Interviewer: The target is DndE, a bacterial DNA sulfur modification protein. Where does the antibody Fv sit on it?

Designer: Across a helix and the loop leading into it, a proline-rich loop, and the N-terminal stretch. The structures and every gain or loss in binding are computed, and none has been checked by experiment.

Interviewer: The target sequence is: MHPPVDRIKLSQAAKDQLIKLKRITKIATWNVLCRWALYRSLAKPSLPSPVPIPAESNLEMTWQVFGGPIADQLLIALKQRCHNDNHLGTDPDTLATQLRLHLHRGIGYLAGDPKMLKPLT

The starting antibody is: VH: QVQLVQSGAEVKKPGASVKVSCKASGYTFYSPTMNWVRQAPRQGLEWMGMIGTYSDYARYAQKFKDRVTMTRDTSTSTVYMELSSLRSEDTAVYYCARSDFYGLVLLMAYWGQGTLVTVSS VL: DIVMTQTPLSLSVTPGQPASISCRSSESLLYGSSYSFLYWYLHKPGQPPQLLIYLASNRASGVPDRFSGSGSGTDFTLKISRVEAEDVGVYYCMQRLKTPYTFGGGTKVEIK

Predicted starting complex, target first:
Amino acid sequence: MHPPVDRIKLSQAAKDQLIKLKRITKIATWNVLCRWALYRSLAKPSLPSPVPIPAESNLEMTWQVFGGPIADQLLIALKQRCHNDNHLGTDPDTLATQLRLHLHRGIGYLAGDPKMLKPLT
Amino acid sequence: QVQLVQSGAEVKKPGASVKVSCKASGYTFYSPTMNWVRQAPRQGLEWMGMIGTYSDYARYAQKFKDRVTMTRDTSTSTVYMELSSLRSEDTAVYYCARSDFYGLVLLMAYWGQGTLVTVSS
Amino acid sequence: DIVMTQTPLSLSVTPGQPASISCRSSESLLYGSSYSFLYWYLHKPGQPPQLLIYLASNRASGVPDRFSGSGSGTDFTLKISRVEAEDVGVYYCMQRLKTPYTFGGGTKVEIK
């Protein structure tokens, strides 16, 4: 499957939250935490607020690094969520924007309740 | 800065085809689609379609679906719009346009300089 | 296709006076309950179109605060509090809720 984005770039606020999460959860890699974050946000019924999110941090990864062995499953989940949100399409701009919104919202959710985090196994 | 540079003006006869190019340069890094919009003399803007820059996605307006093909060359950061079976009413300025970093939020924030296509017998 | 209807077709405005442009869509443009996929562009002579307003009411970067957008769902308004000579051109609303993305017919703004 073609990736929805070339790179995933994080805001500095999101990077700071991920640093905290690495310490608390002992999950060593950014991409595993980000995969959990995406799933947490996709599971939330509400739509994420459609606001610009800064990309000023030095934390970035390719789609392949982000998704790893489950990259296609993550993309399918994102496409399904965009389809089920009745006013969204699955065009590349929509997918890229929704991925960014859900990922950052999900990092905020995990940072607010890190005790419930379970590593993908 | 983001720049979109289009190929030069063309004069065509009815029934011919035209292929307009749009090359992205500068600091464009996060725009998953390229859109094409035209304006005929003394008329409004008309969206023709879009092509994914990193995916096989293409979507065309119904009016053009049987006559337009959009392609890309990722090695040169160039997209192409080909319109076949030209008619006099296809005389227009053709623009490529790209979303900003934020995609959905800042749709079609960057525009090429435009390409005049004149169809006359 | 979602039809976008703009009024008026043209405005002739004394410099410094306000201008108001209406846009109506044939379908609701709501994203969720709060945001509308409605955009305003200005096409000045000799230039490519310029994004002014995104999501009905947000000014794009570098757009003066004399421009404001309002409305939700199907009815939208672009206002210019004090028209200046540089504001001359054709204003378009555009929807991005579903393809094909469609523009209004345009409103030409001129200085008297």

How are the residues named?

Designer: Numbering is sequential along each chain, with no antibody scheme. Antibody residues are marked heavy or light, and the rest belong to DndE. Each step is compared with the parent, the best design so far.

Interviewer: What happens with heavy Y102W and light R96Y?

Designer: Predicted binding is much weaker. In the parent, heavy Tyr102 in CDR-H3 rests against Pro52 and Ile53, while light Arg96 in CDR-L3 forms a salt bridge with Asp91 and a hydrogen bond with Thr94. The variant has no reliable pose. Losing a positive charge beside Asp91 may hurt, but so may the larger tryptophan.

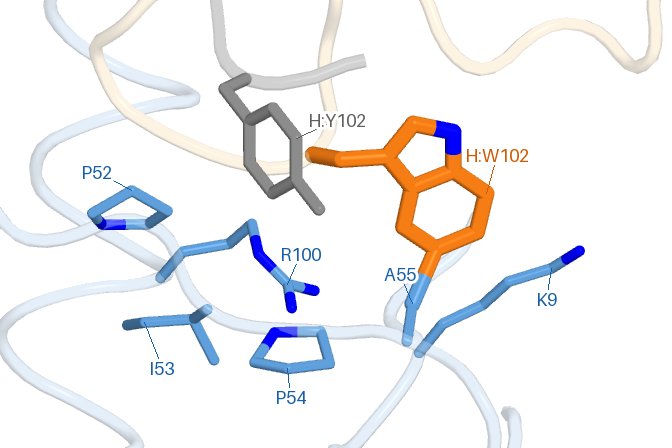
Heavy Y102W is shown with the old side chain gray, the new one orange, and target residues including Pro52, Ile53 and Arg100 blue. These views use one predicted model apiece and draw its polar contacts as dashes; a bond that most other predictions lack is treated as absent in the text.

Interviewer: And heavy Y57D/Y102L?

Designer: It comes out behind in the prediction. Heavy Tyr57 in CDR-H2 lies against Asp91 and Pro92, so an aspartate there could repel Asp91. Leucine also removes the ring beside Pro52. These are inferences, since the variant's placement is uncertain.

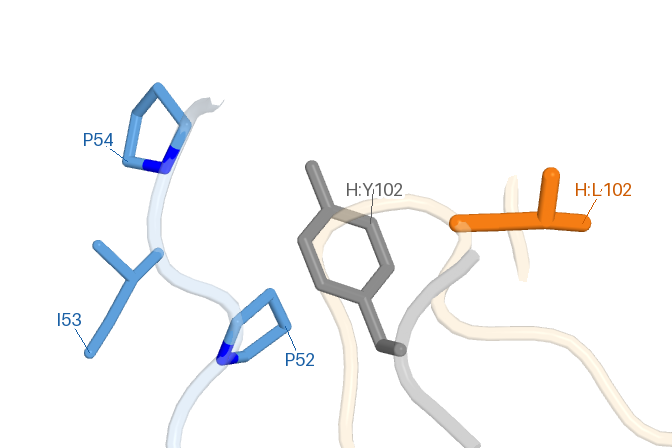
Heavy Y102L is laid onto the parent's pose beside target Pro52, Ile53 and Pro54.

Interviewer: What about heavy L104N with light Y101R?

Designer: This pair is expected to enhance affinity greatly, and it becomes the parent. Heavy Leu104 in CDR-H3 touches Thr97 and bonds to it through the backbone; the asparagine makes hydrogen bonds to Arg100 and the Ile53 backbone. Light Tyr101 in CDR-L3 only grazes Asp91, whereas arginine forms salt bridges with both Asp91 and Asp93. Both changes give polar target groups a partner, and either could account for the gain.

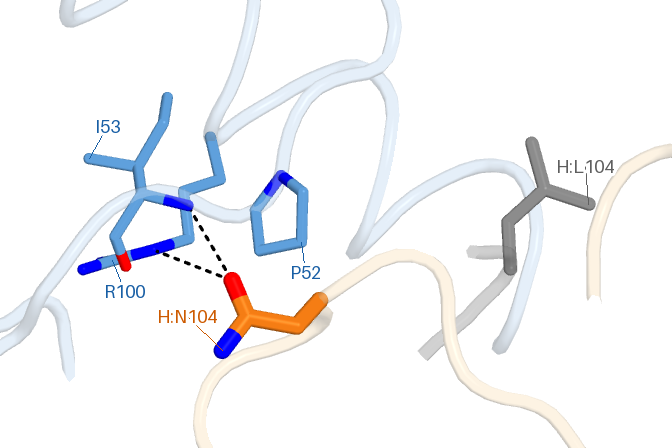
Heavy L104N appears with target Pro52, Ile53 and Arg100, the old binder laid onto the new pose.

Interviewer: How does heavy Y57F/S99D do on that parent?

Designer: It falls far behind in the prediction. Heavy Ser99 in CDR-H3 hydrogen-bonds to Asp93, so aspartate would probably put two negative charges together. Phenylalanine keeps the ring that meets Asp91 and Pro92 but lacks the hydroxyl. No dependable structure shows what either new residue does.

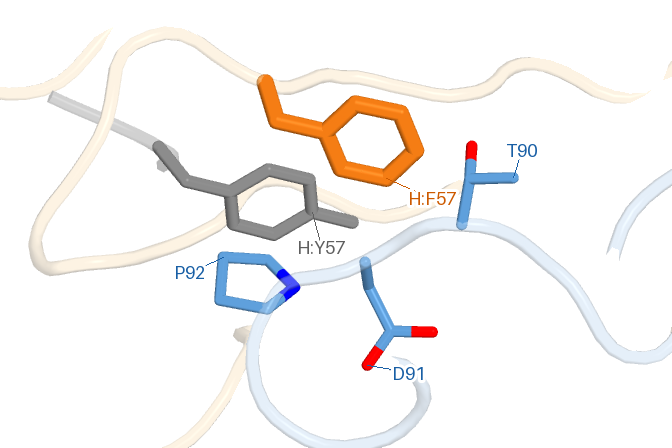
Heavy Y57F is shown beside target Thr90, Asp91 and Pro92.

Interviewer: What does light Y31S/Y35W do?

Designer: It is expected to reduce affinity sharply. In CDR-L1, light Tyr31 covers Leu88 and light Tyr35 covers Pro50. Serine offers much less surface and tryptophan needs more room, so either might spoil the fit, though the new contacts cannot be assigned with confidence.

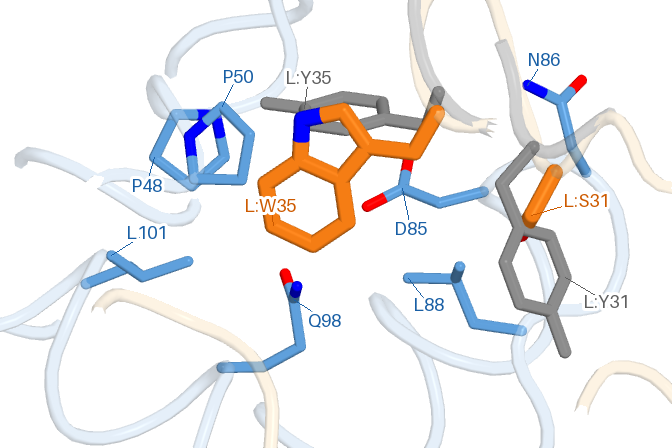
Light Y31S/Y35W is laid onto the parent's pose near target Pro48, Pro50, Leu88 and Gln98.

Interviewer: And heavy S99D together with light Y31F?

Designer: Predicted binding is again much weaker, and the pose is unresolved. Both steps containing heavy S99D fare badly, which fits repulsion from Asp93, but neither isolates it. Removing the hydroxyl from light Tyr31, beside Leu88, may also cost something.

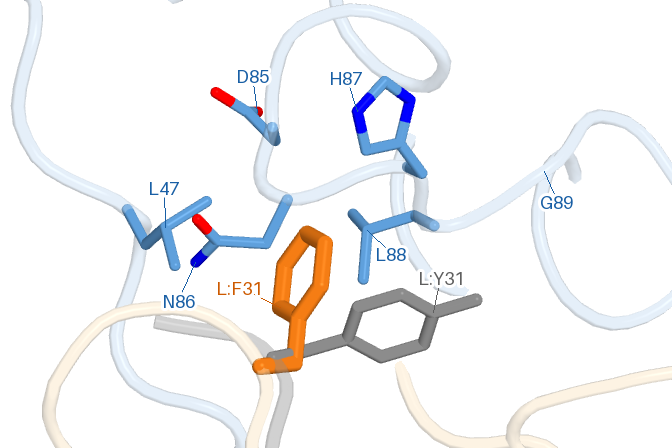
Light Y31F is laid onto the parent's pose near target Leu47, Asn86, His87 and Leu88.

Interviewer: The next step is heavy T33G alone. How does it fare?

Designer: It comes out ahead in the prediction and is carried forward. Heavy Thr33 in CDR-H1 presses on Pro92 and Asp93 and hydrogen-bonds to the latter; glycine hardly reaches either. However, heavy Asn35 now bonds to Asp93, and heavy Met50 meets Pro92. Removing a side chain seems to let its neighbours settle against the start of the helix.

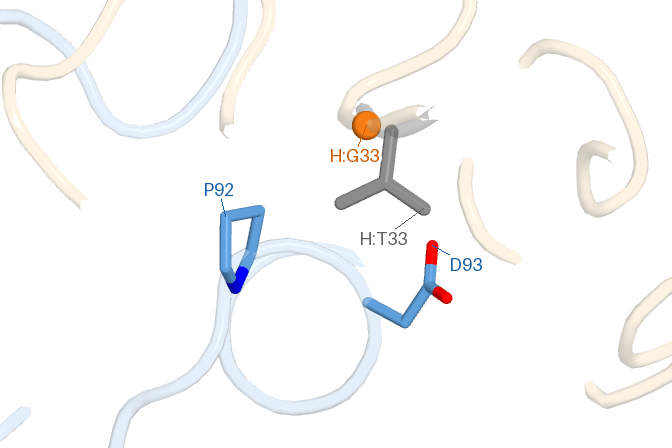
Heavy T33G is shown next to target Pro92 and Asp93.

Interviewer: What about light T99L/R101Y?

Designer: The prediction puts it far behind. Leucine makes fuller contact with Asp91 than light Thr99 does, but restoring light Tyr101 replaces the salt bridge to Asp91 with a glancing touch. Light Arg96 gains a bridge to Asp93, while hydrogen bonds to His2 and Thr97 disappear elsewhere. This suggests light Arg101 matters, although the leucine may share the blame.

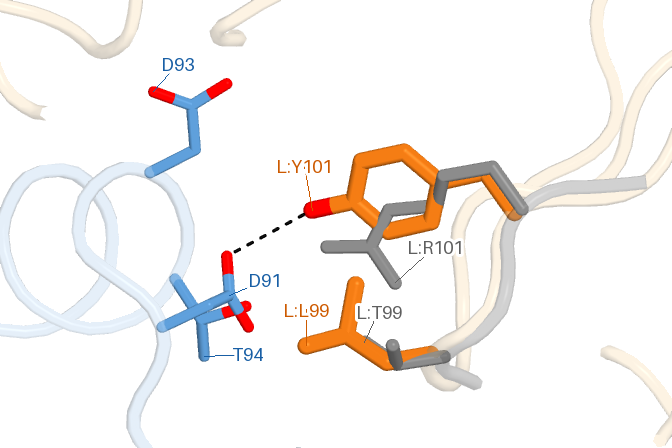
Light T99L/R101Y is shown with target Asp91, Asp93 and Thr94.

Interviewer: And heavy S99T?

Designer: A large drop in affinity is expected. Threonine keeps the hydrogen bond to Asp93 and adds packing against it. Other contacts appear too, but heavy Asn35 loses its bond to Asp93, and contacts with Pro3 and Asp6 are lost. The site is probably so tight that one extra methyl group shifts the interface, so size may count against aspartate here as well.

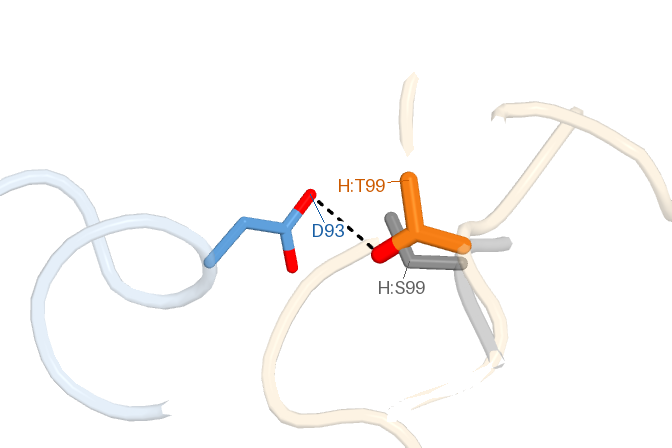
Heavy S99T is shown beside target Asp93.

Interviewer: What comes of heavy G33W with light Y35H?

Designer: Much weaker predicted binding, with no trustworthy pose. Tryptophan likely crowds Pro92 and Asp93, consistent with glycine outdoing threonine there. Histidine also replaces the tyrosine lying on Ser49 and Pro50, so crowding may not be the only cause.

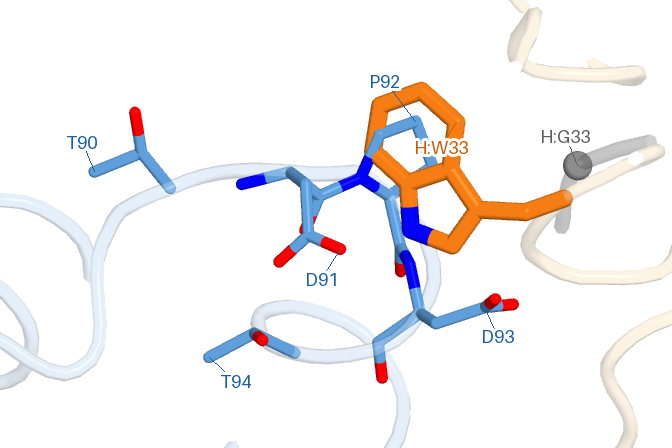
Heavy G33W is laid onto the parent's pose beside target Thr90 through Thr94.

Interviewer: How about heavy Y54D/V105P?

Designer: Predicted binding is stronger, making this the new parent. Heavy Tyr54 in CDR-H2 spreads over Pro3, Val5 and Asp6, with a backbone bond to His2. The smaller aspartate touches and hydrogen-bonds to His2, while heavy Thr53 takes over Pro3 and Val5. In CDR-H3, proline meets Val51 and Pro52 where valine meets Pro50 and Pro52, and it may stiffen the loop. A backbone bond to Thr97 and a contact with Ser49 are lost. Neither change can be credited alone.

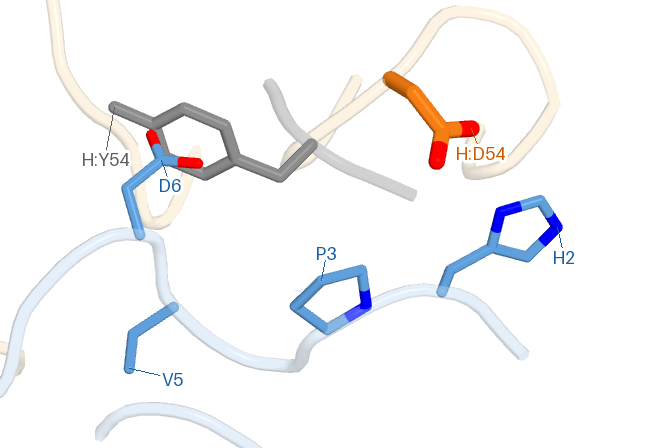
Heavy Y54D is shown with target His2, Pro3, Val5 and Asp6.

Interviewer: What does heavy S31K do?

Designer: It comes out far behind in the prediction. Heavy Ser31 in CDR-H1 just brushes Asp6, while lysine lies along Val5 and Asp6 and forms a salt bridge with the acid. Despite this and other gains, heavy Tyr30 leaves Arg7, and the hydrogen bonds from heavy Asn35 to Asp93 and heavy Thr53 to Pro3 vanish. The new charge pair apparently costs more in rearrangement than it returns.

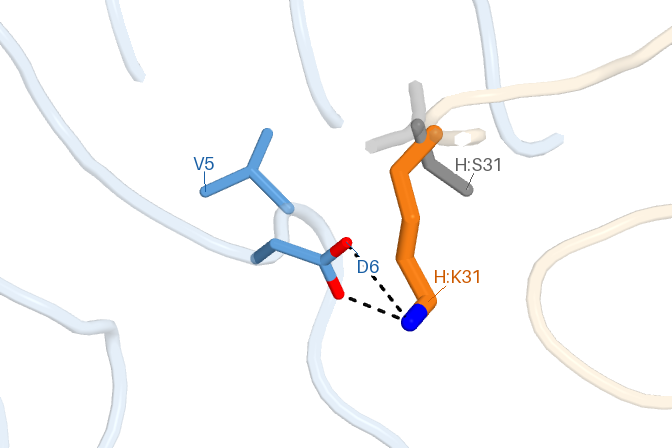
Heavy S31K is shown beside target Val5 and Asp6.

Interviewer: And heavy N35H with light L55M?

Designer: Predicted binding is essentially unchanged, so the parent stays. Histidine hydrogen-bonds to Asp93 as asparagine does, and methionine in CDR-L2 meets Pro50 as leucine does. Each seems to do the same job as the residue it replaces.

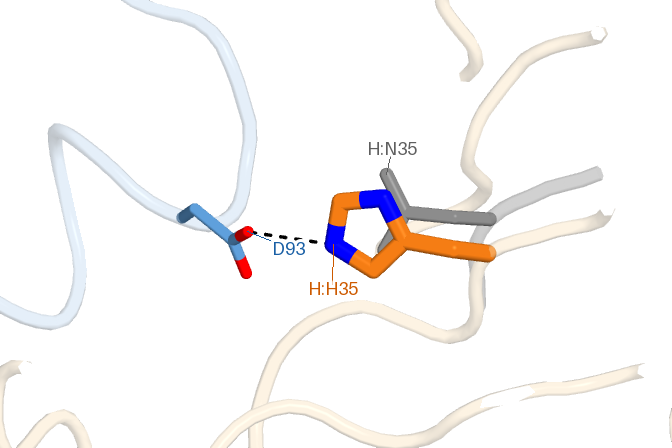
Heavy N35H is shown next to target Asp93.

Interviewer: What about heavy L106I with light F37Y?

Designer: The pair is expected to enhance affinity and is kept. Heavy Leu106 in CDR-H3 has no consistent target contact, but isoleucine reaches Pro52. Light Tyr37 stays on Pro50 like the phenylalanine, with no evident target partner for its hydroxyl. Heavy Pro105 gains contacts with Pro50 and Thr97, and heavy Tyr57 bonds to the Asp91 backbone. A closer fit on the proline-rich loop is plausible, though the two changes cannot be separated.

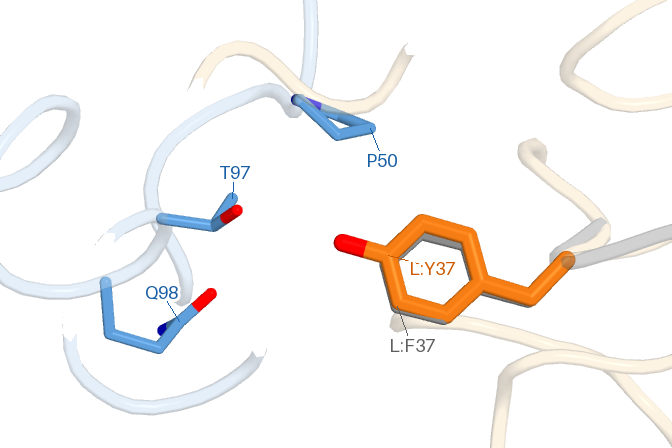
Light F37Y is shown with target Pro50, Thr97 and Gln98.

Interviewer: Which design is best overall?

Designer: That one, with much stronger predicted binding than the start and a confidently modelled interface. It carries heavy T33G/Y54D/L104N/V105P/L106I and light F37Y/Y101R.

Its sequence is: VH: QVQLVQSGAEVKKPGASVKVSCKASGYTFYSPGMNWVRQAPRQGLEWMGMIGTDSDYARYAQKFKDRVTMTRDTSTSTVYMELSSLRSEDTAVYYCARSDFYGNPILMAYWGQGTLVTVSS VL: DIVMTQTPLSLSVTPGQPASISCRSSESLLYGSSYSYLYWYLHKPGQPPQLLIYLASNRASGVPDRFSGSGSGTDFTLKISRVEAEDVGVYYCMQRLKTPRTFGGGTKVEIK

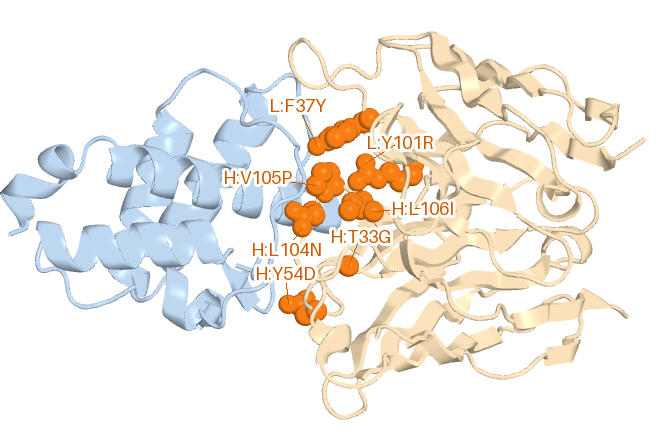
The final complex has the target in pale blue, the binder in pale orange, and side chains that differ from the start as orange spheres.

Interviewer: So what does this target want from a binder?

Designer: The predictions favor positive charge and hydrogen-bond donors around Asp91 and Asp93: light Arg101 for the first, and heavy Ser99 plus asparagine or histidine at heavy 35 for the second. Space there appears limited, with glycine preferred at heavy 33, while heavy Met50 and heavy Tyr57 cover Pro92.

Along Pro50 to Pro52, they favor rings and compact nonpolar side chains: tyrosines at light 31, 35 and 37, heavy Pro105 and heavy Ile106. Short polar residues complete the modelled interface, with heavy Asn104 linking Ile53 and Arg100, and heavy Asp54 meeting His2.

They disfavor threonine at heavy 99 and lysine at heavy 31, both of which add contacts while disturbing others. Less certainly, because the changes come in pairs, they argue against acids facing Asp91 or Asp93, bulk at heavy 33, and replacing light Arg96, light Arg101, heavy Tyr57, heavy Tyr102 or the tyrosines at light 31 and 35.